The target is UPF0248 protein V6M85_06390 from Sulfolobaceae.

Target sequence: MRIKDAINMIIWKYPDKLHDYVVIIKDRLADKGLKEIYFNEIERVDNYYLYLKGNEDIVIPLHRVLMIRRKSDNATIWKRGD

Starting nanobody, numbered sequentially along the chain: QVQLQESGGGLVQAGGSLRLSCTTSGRLSGIVIISWFRQAPGEEREFVGAIYLRSGQIDYADSVKGRFTISRDNAKNTFYLQMNSLKTEDTAVYYCAAIDRGERRRRPRKHYWGQGTQVTVSS

Co-folded model of the target and the binder:
Amino acid sequence: MRIKDAINMIIWKYPDKLHDYVVIIKDRLADKGLKEIYFNEIERVDNYYLYLKGNEDIVIPLHRVLMIRRKSDNATIWKRGD
Amino acid sequence: QVQLQESGGGLVQAGGSLRLSCTTSGRLSGIVIISWFRQAPGEEREFVGAIYLRSGQIDYADSVKGRFTISRDNAKNTFYLQMNSLKTEDTAVYYCAAIDRGERRRRPRKHYWGQGTQVTVSS
């Protein structure tokens, strides 16, 4: 499953629980080079980029997304390479 | 509006190098990111790397990290993709792309694409 499809599926299926889901991205400034972005911060996704709410200057290439996790139980919902 | 023109593609033996150029014309003031993508026959476009124009931060796909380098020359309004240690699997049409952030309710966010340049790596 492509990351775009995985993100859209979660937004569609769990619209009232987006605060419990994160994408984990590569970020050289973050601890261990990883950063979490909560699904409630996501405006939309297309074939190439992830767009965040409230700041049109923030555009994240989908390549930077490594996995999706559910915070409540630490489940891995999607992981790059699967 | 921004226009993008790729150049520098060609035929090269495996292990060799090429430098692609993405020459920009028009205004860059709204552009937030310049990205390189590539597409082999029968495949979807694949991310190669990108540079954020404001911060200068650069990101690479894992498949090219350590072999490819992105740079820019502000005097020439040109972004470069230096490709070293080329492999046959790097064979593709290479595209540069830009995202204009837009202006809320006045000008929408917009993708700009070049026409592409062919890179062929022979064994």
């Amino acid at each position: 499953m492509r990351i775009k499809d995985a993100i859209n599926m979660i937004i569609w299926k769990y619209p009232d629980k987006l605060h419990d889901y994160v994408v984990i991205i590569k970020d050289r400034l973050a601890d261990k080079g990883l950063k979490e972005i909560y699904f409630n911060e996501i405006e939309r996704v297309d074939n190439y980029y992830l767009y965040l709410k409230g700041n049109e200057d923030i555009v994240i290439p989908l390549h930077r997304v490594l996995m999706i996790r559910r915070k409540s139980d630490n489940a891995t919902i999607w992981k790059r390479g699967d | 509006q921004v226009q993008l023109q790729e150049s520098g593609g060609g035929l090269v033996q495996a292990g060799g190098s090429l430098r692609l150029s993405c020459t920009t014309s028009g205004r860059l003031s709204g552009i937030v990111i310049i990205s390189w993508f590539r597409q082999a026959p029968g495949e979807e476009r694949e991310f190669v790397g990108a540079i954020y124009l404001r911060s200068g931060q650069i990101d690479y796909a894992d498949s090219v990290k350590g072999r490819f380098t992105i740079s820019r020359d502000n005097a020439k309004n040109t972004f470069y993709l230096q490709m070293n240690s080329l492999k046959t699997e790097d064979t593709a049409v290479y595209y540069c792309a830009a995202i204009d952030r837009g202006e809320r309710r006045r000008r929408p966010r917009k993708h700009y694409w070049g026409q592409g340049t062919q890179v062929t790596v022979s064994s």

Every structure here is predicted, and every verdict on binding is computed from those structures rather than measured.

## Candidate 1: positions 33 and 35

In the binder's CDR1, I33 rests against target Y49 and P61, and S35 hydrogen-bonds to the same tyrosine. What follows from I to M at position 33 with S to K at position 35?

Prediction: The candidate is expected to be a weaker binder, so the starting design remains the parent, the one we build on. No reliable pose emerges, though lysine may be too long for the serine's place.

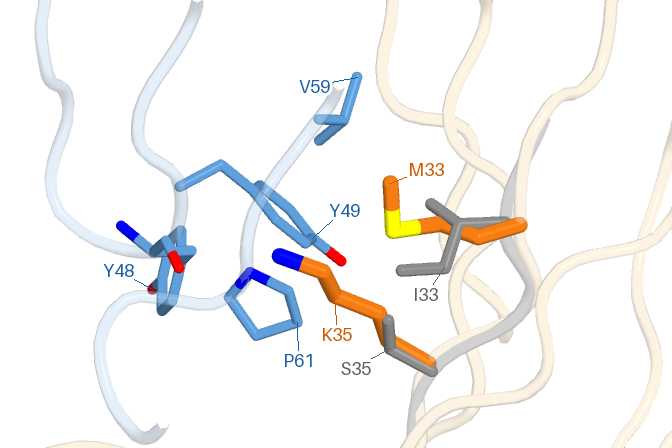
I to M at position 33 and S to K at position 35, laid onto the parent's pose, with old side chains gray, new ones orange and target Y48, Y49, V59 and P61 blue. The close-ups each come from a single predicted structure, whose polar contacts are dashed; some don't hold up in repeat predictions, and the text doesn't count them.

## Candidate 2: positions 32 and 33

Binder V32 touches target D57 and V59, while I33 meets target Y49 and P61. How do V to L at position 32 and I to L at position 33 fare?

Prediction: A predicted loss, with no dependable pose. Both side chains stay hydrophobic, so shape may matter at one or both sites.

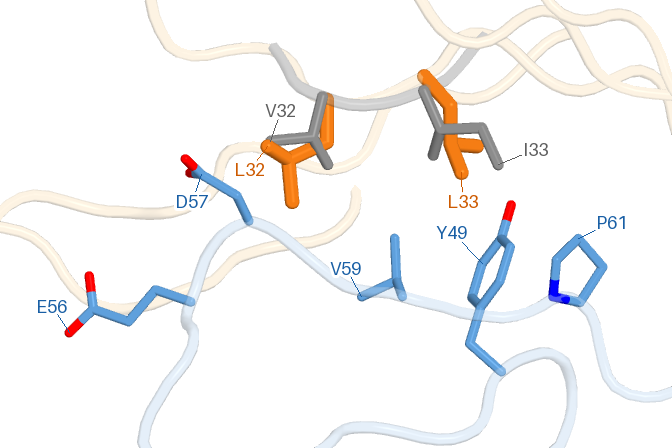
V to L at position 32 and I to L at position 33, near target Y49, D57, V59 and P61.

## Candidate 3: positions 52 and 101

Binder Y52 in CDR2 hydrogen-bonds to the target's R64 and V59 backbone, and R101 in CDR3 forms a salt bridge with target D57. What about Y to F at position 52 with R to L at position 101?

Prediction: The pair is predicted to be harmful, and the binder's placement is uncertain. Removing the hydroxyl, the positive charge or both could be responsible.

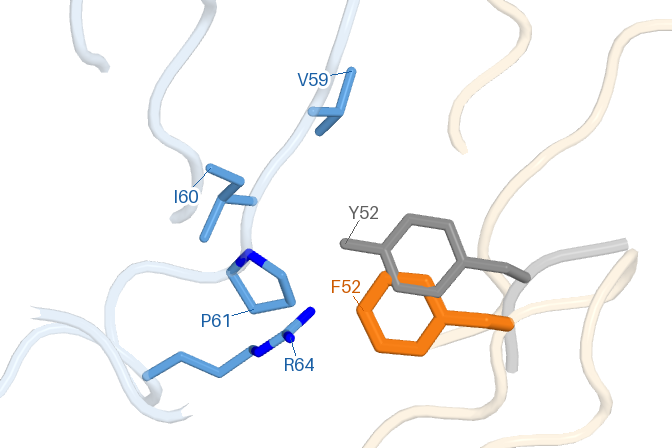
Y to F at position 52, beside target V59, I60, P61 and R64.

## Candidate 4: positions 103 and 111

In the binder's CDR3, E103 has no lasting contact, whereas H111 hydrogen-bonds to target D46 and Y51 and leans on Y49. What do E to R at position 103 and H to F at position 111 do?

Prediction: They are predicted to destabilize the complex. Phenylalanine cannot make histidine's hydrogen bonds, a plausible cost, but there is no trustworthy pose and the charge reversal may contribute.

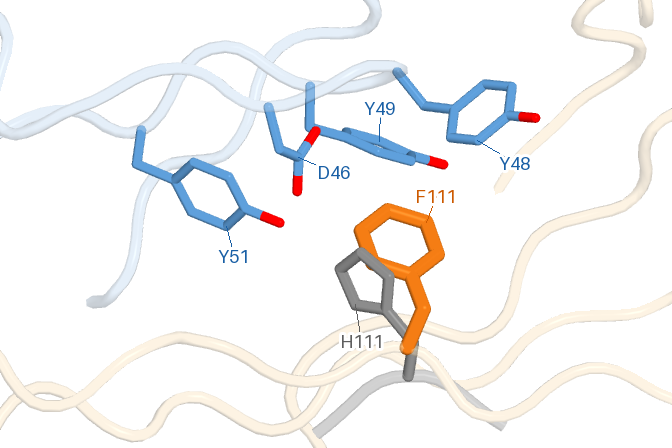
H to F at position 111, among target D46, Y48, Y49 and Y51.

## Candidate 5: positions 33 and 104

Binder I33 lies on target Y49 and P61, and R104 in CDR3 has no regular partner. Where do I to V at position 33 and R to K at position 104 lead?

Prediction: The candidate is inferior by the score and cannot be placed with confidence. Valine may cover the target's rings less fully, although its effect is not isolated.

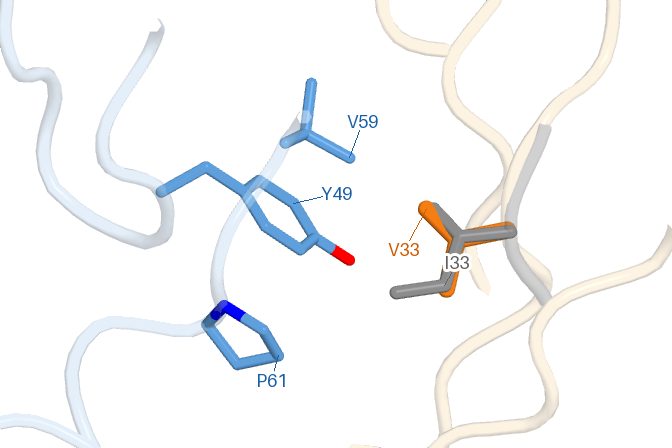
I to V at position 33, with target Y49, V59 and P61.

## Candidate 6: positions 109 and 111

Binder R109 in CDR3 pairs with target E43 and touches Y51, close to the like charge of target R44. Binder H111 engages target D46, Y49 and Y51. What comes of R to I at position 109 and H to I at position 111?

Prediction: This is expected to be a weaker binder. Its pose is unresolved, but isoleucines can supply neither the salt bridge nor the hydrogen bonds, which may explain the loss.

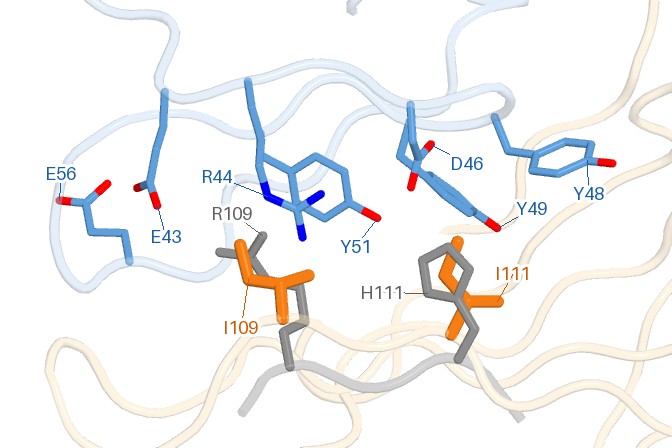
R to I at position 109 and H to I at position 111, near target E43, R44, D46, Y49 and Y51.

## Candidate 7: position 99

Binder I99 in CDR3 sits against target Y49. What is the effect of moving one methyl branch, with I to L at position 99?

Prediction: A large predicted gain, and this candidate becomes the parent. L99 reaches target Y51 and V59 as well as Y49, although binder V32 eases away from target V59 and binder F37 from target Y49. Branching farther from the backbone probably lets leucine fill this hydrophobic patch better.

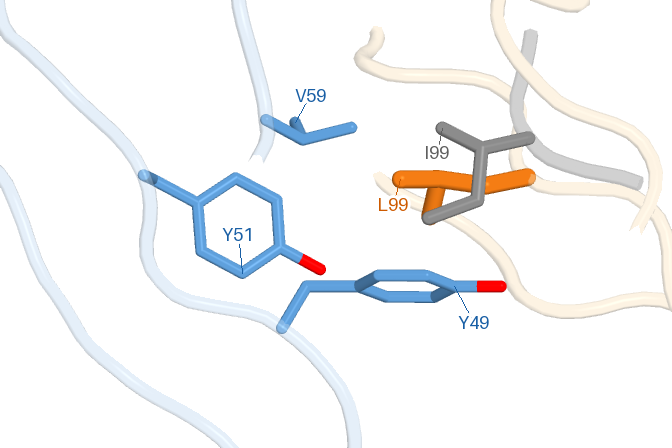
I to L at position 99, with target Y49, Y51 and V59.

## Candidate 8: positions 54 and 109

Binder R54 in CDR2 has no persistent contact, while R109 pairs with target E43 and lies along R44 and Y51. How do R to T at position 54 and R to Y at position 109 compare with the parent?

Prediction: The candidate is far inferior by the score. T54 stays unengaged, and Y109 touches target Y51 and V59 and hydrogen-bonds to D57. Losing the salt bridge could matter, but so could losing R54; the contacts do not settle it.

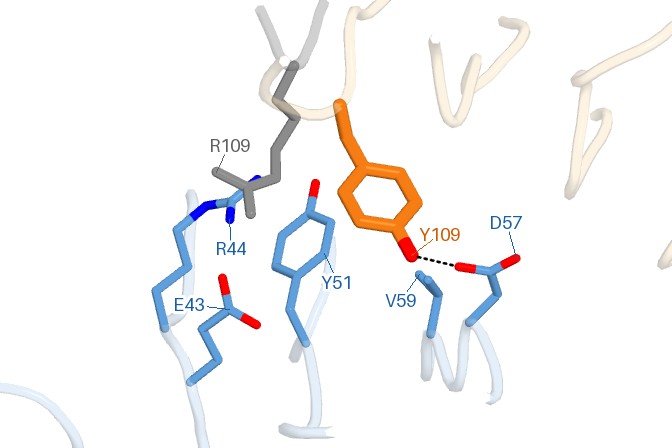
R to Y at position 109, amid target E43, R44, Y51, D57 and V59.

## Candidate 9: positions 32 and 109

Binder V32 now only grazes target D57 and V59, and R109 still meets target E43, R44 and Y51. What should we expect from V to Y at position 32 with R to P at position 109?

Prediction: The pair is predicted to be harmless, about level with the parent, which is kept. Y32 lies against target D57 and V59 and hydrogen-bonds to the D57 backbone. P109 touches target R44 and Y51 without the salt bridge or the like charge, and binder R54 pairs with target D57. Gains and losses may cancel.

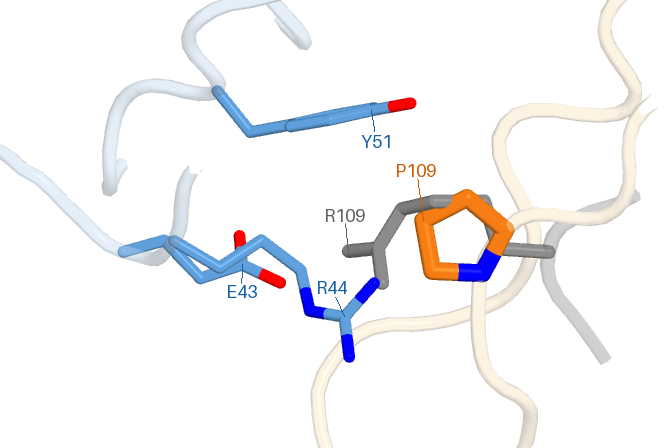
R to P at position 109, beside target E43, R44 and Y51.

## Candidate 10: position 32

The parent's V32 just brushes target D57 and V59. What does V to H at position 32 do alone?

Prediction: It is predicted to be very harmful, leaving no credible pose. Bulk alone is a doubtful explanation, since tyrosine is tolerated in candidate 9, albeit alongside another change. Histidine's particular shape and polarity may suit this spot poorly.

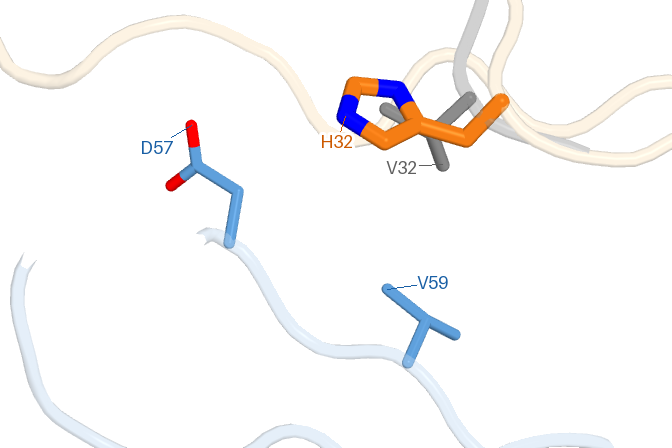
V to H at position 32, next to target D57 and V59.

## Candidate 11: positions 30 and 109

Binder G30 in CDR1 makes no consistent contact, and R109 adjoins target E43, R44 and Y51. What happens with G to N at position 30 and R to P at position 109?

Prediction: Together they are predicted to be helpful, and both carry forward. N30 finds no steady partner, P109 rests on target R44 and Y51, and binder R104 gains contact with target E43 and K53. Relief of charge repulsion or altered loop shape may help, but proline also appears in the neutral candidate 9, so neither change earns sole credit.

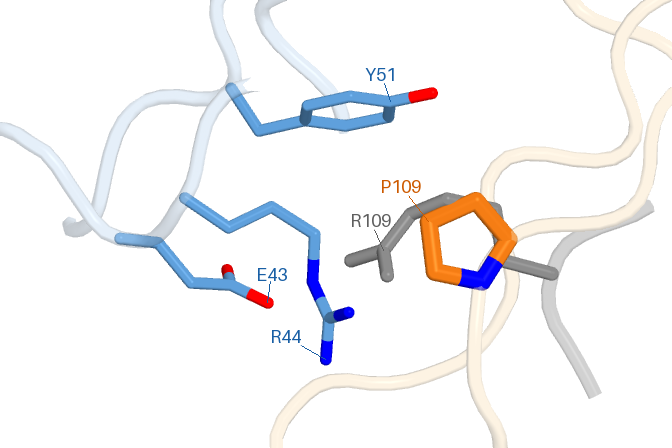
R to P at position 109, with target E43, R44 and Y51.

## Candidate 12: positions 54 and 104

Binder R104 now forms a salt bridge with target E43, touches K53 and hydrogen-bonds to the G54 backbone. Binder R54 remains unengaged. What about R to N at position 54 with R to K at position 104?

Prediction: A predicted loss. N54 has no lasting contact. K104 keeps target E43 and G54, gives up K53 and adds a salt bridge to D57, an exchange that does not clearly explain the result.

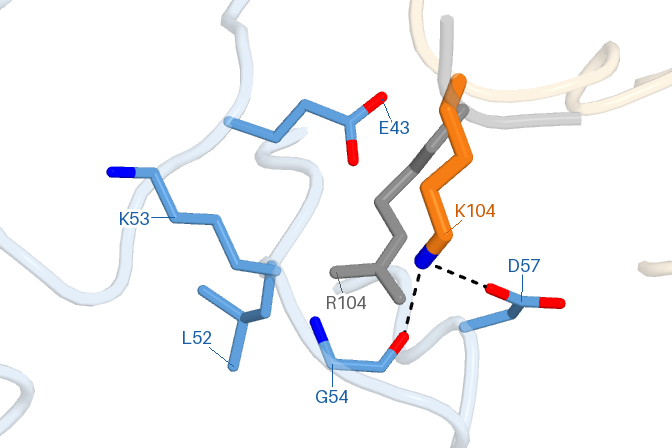
R to K at position 104, near target E43, K53, G54 and D57.

## Candidate 13: positions 59 and 99

Binder D59 in CDR2 hydrogen-bonds to target H63 and touches R64, while binder L99 spans target Y49, Y51 and V59. How does the complex respond to D to R at position 59 and L to V at position 99?

Prediction: The changes are predicted to destabilize the complex severely. Binder R59 puts a positive charge beside target R64, and V99 reaches only target Y49. Repulsion and poorer packing are both likely costs, in unknown proportions.

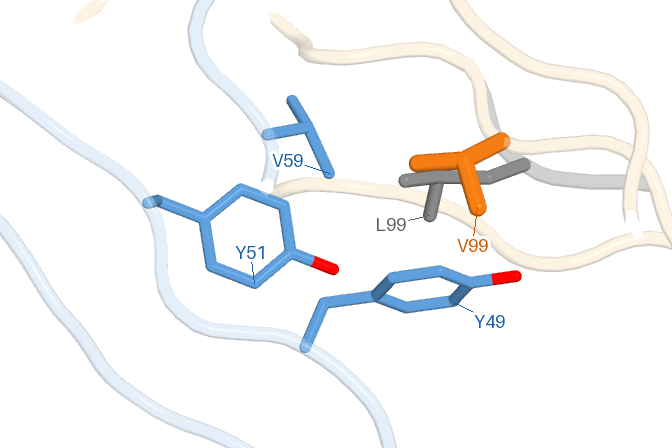
L to V at position 99, with target Y49, Y51 and V59.

## Candidate 14: position 33

In this parent, I33 contacts target Y49. What is the outcome of I to K at position 33?

Prediction: The candidate is expected to be a much weaker binder, and it has no reliable pose. A charged group is probably costly to bury here. Earlier candidates with methionine, leucine or valine also lose, hinting that shape counts too, though each carries a second change.

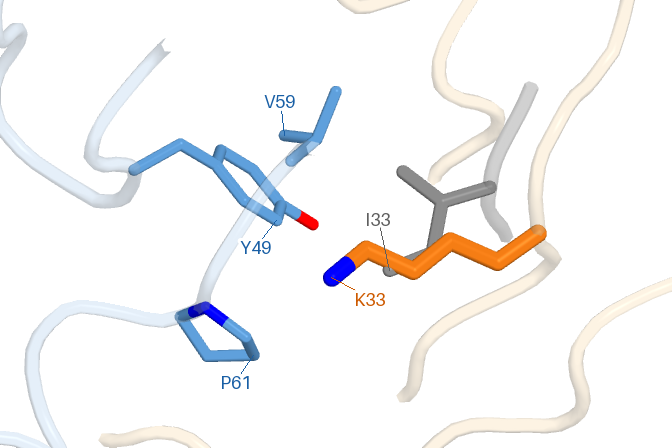
I to K at position 33, beside target Y49, V59 and P61.

## Candidate 15: position 54

Binder R54 has no stable partner on the target. What does R to N at position 54 do by itself?

Prediction: It is predicted to be harmful. N54 has no stable partner either, so contacts offer no explanation; longer-range attraction to acidic target E56 and D57 is one possible role for arginine. This change could account for the loss in candidate 12.

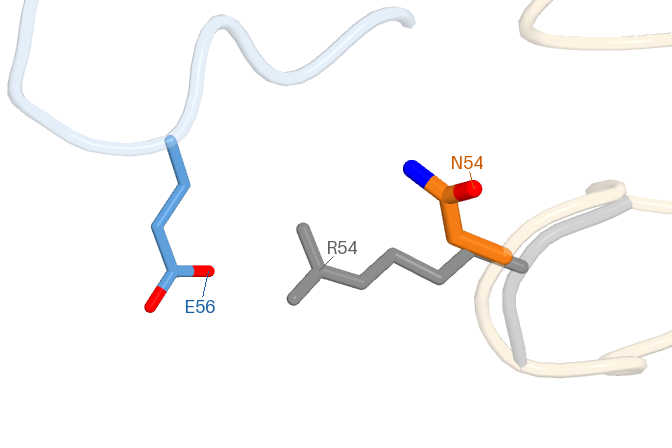
R to N at position 54, with target E56.

## Candidate 16: positions 58 and 109

Binder I58 in CDR2 makes no sustained contact, and P109 lies on target R44 and Y51. Where do I to L at position 58 and P to W at position 109 take us?

Prediction: The candidate is expected to be a stronger binder and becomes the parent. L58 stays unengaged, while W109 covers target Y51, D57 and V59, and binder R101 loses its contacts with target E43, Y51 and L52. The broad ring may extend the packing around L99. Still, its effect is not isolated, and candidate 8 fares badly with tyrosine on the same patch and a different partner change.

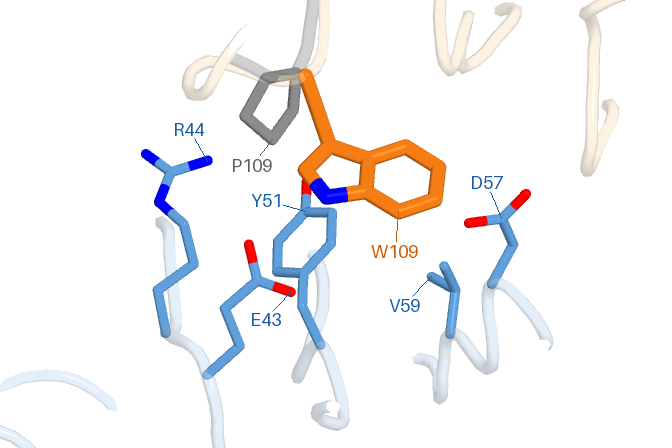
P to W at position 109, among target E43, R44, Y51, D57 and V59.

## Candidate 17: position 101

Binder R101 lies against target D57 and forms a salt bridge with it. What results from R to I at position 101?

Prediction: The candidate is inferior by the score. I101 touches target E56 instead, binder W109 loses target D57, and binder H111 loses its hydrogen bond to target Y51. New contacts, including a salt bridge from binder R54 to target D57, apparently do not compensate.

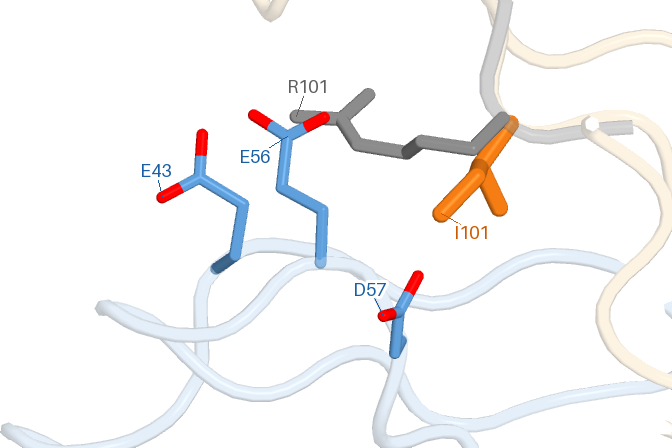
R to I at position 101, near target E43, E56 and D57.

## What the target wants

Candidate 16 is the best overall, far superior to the start by the score. It carries G to N at position 30, I to L at position 58, I to L at position 99 and, by way of proline, R to W at position 109.

Final sequence: QVQLQESGGGLVQAGGSLRLSCTTSGRLSNIVIISWFRQAPGEEREFVGAIYLRSGQLDYADSVKGRFTISRDNAKNTFYLQMNSLKTEDTAVYYCAALDRGERRRRPWKHYWGQGTQVTVSS

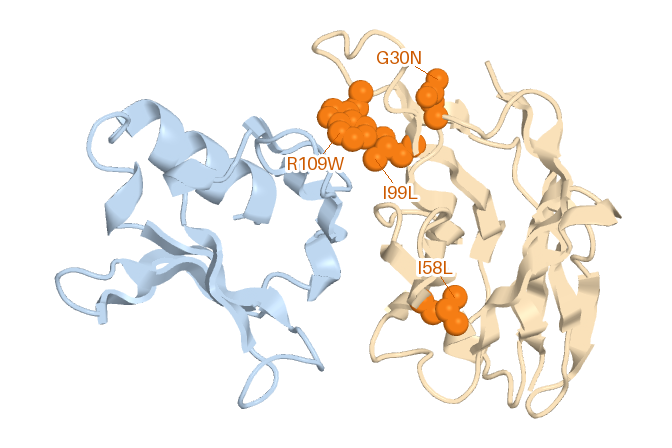
The final complex, with the target pale blue, the binder pale orange and side chains that differ from the start as orange spheres.

The predictions favor well-fitted hydrophobic side chains over target Y49, Y51 and V59. Leucine at binder position 99 has the clearest support, joined by isoleucine at 33 and, less certainly, tryptophan at 109. Framework aromatics, never varied here, extend the modelled interface: binder F37 and W113 on target Y48, and binder F47 on target P61 and H63.

Around this patch, the predictions favor matched polar groups. Binder R101 pairs with target D57, and arginine is preferred to asparagine at binder position 54 even without a steady contact. Paired changes also suggest keeping the hydrogen bonds from binder H111 to target D46 and Y51, S35 to target Y49, Y52 to the target V59 backbone, and D59 to target H63.

They disfavor lysine at binder position 33, histidine at 32 and an aliphatic replacement for R101, and probably also a shorter side chain at 99 or a positive charge facing target R64.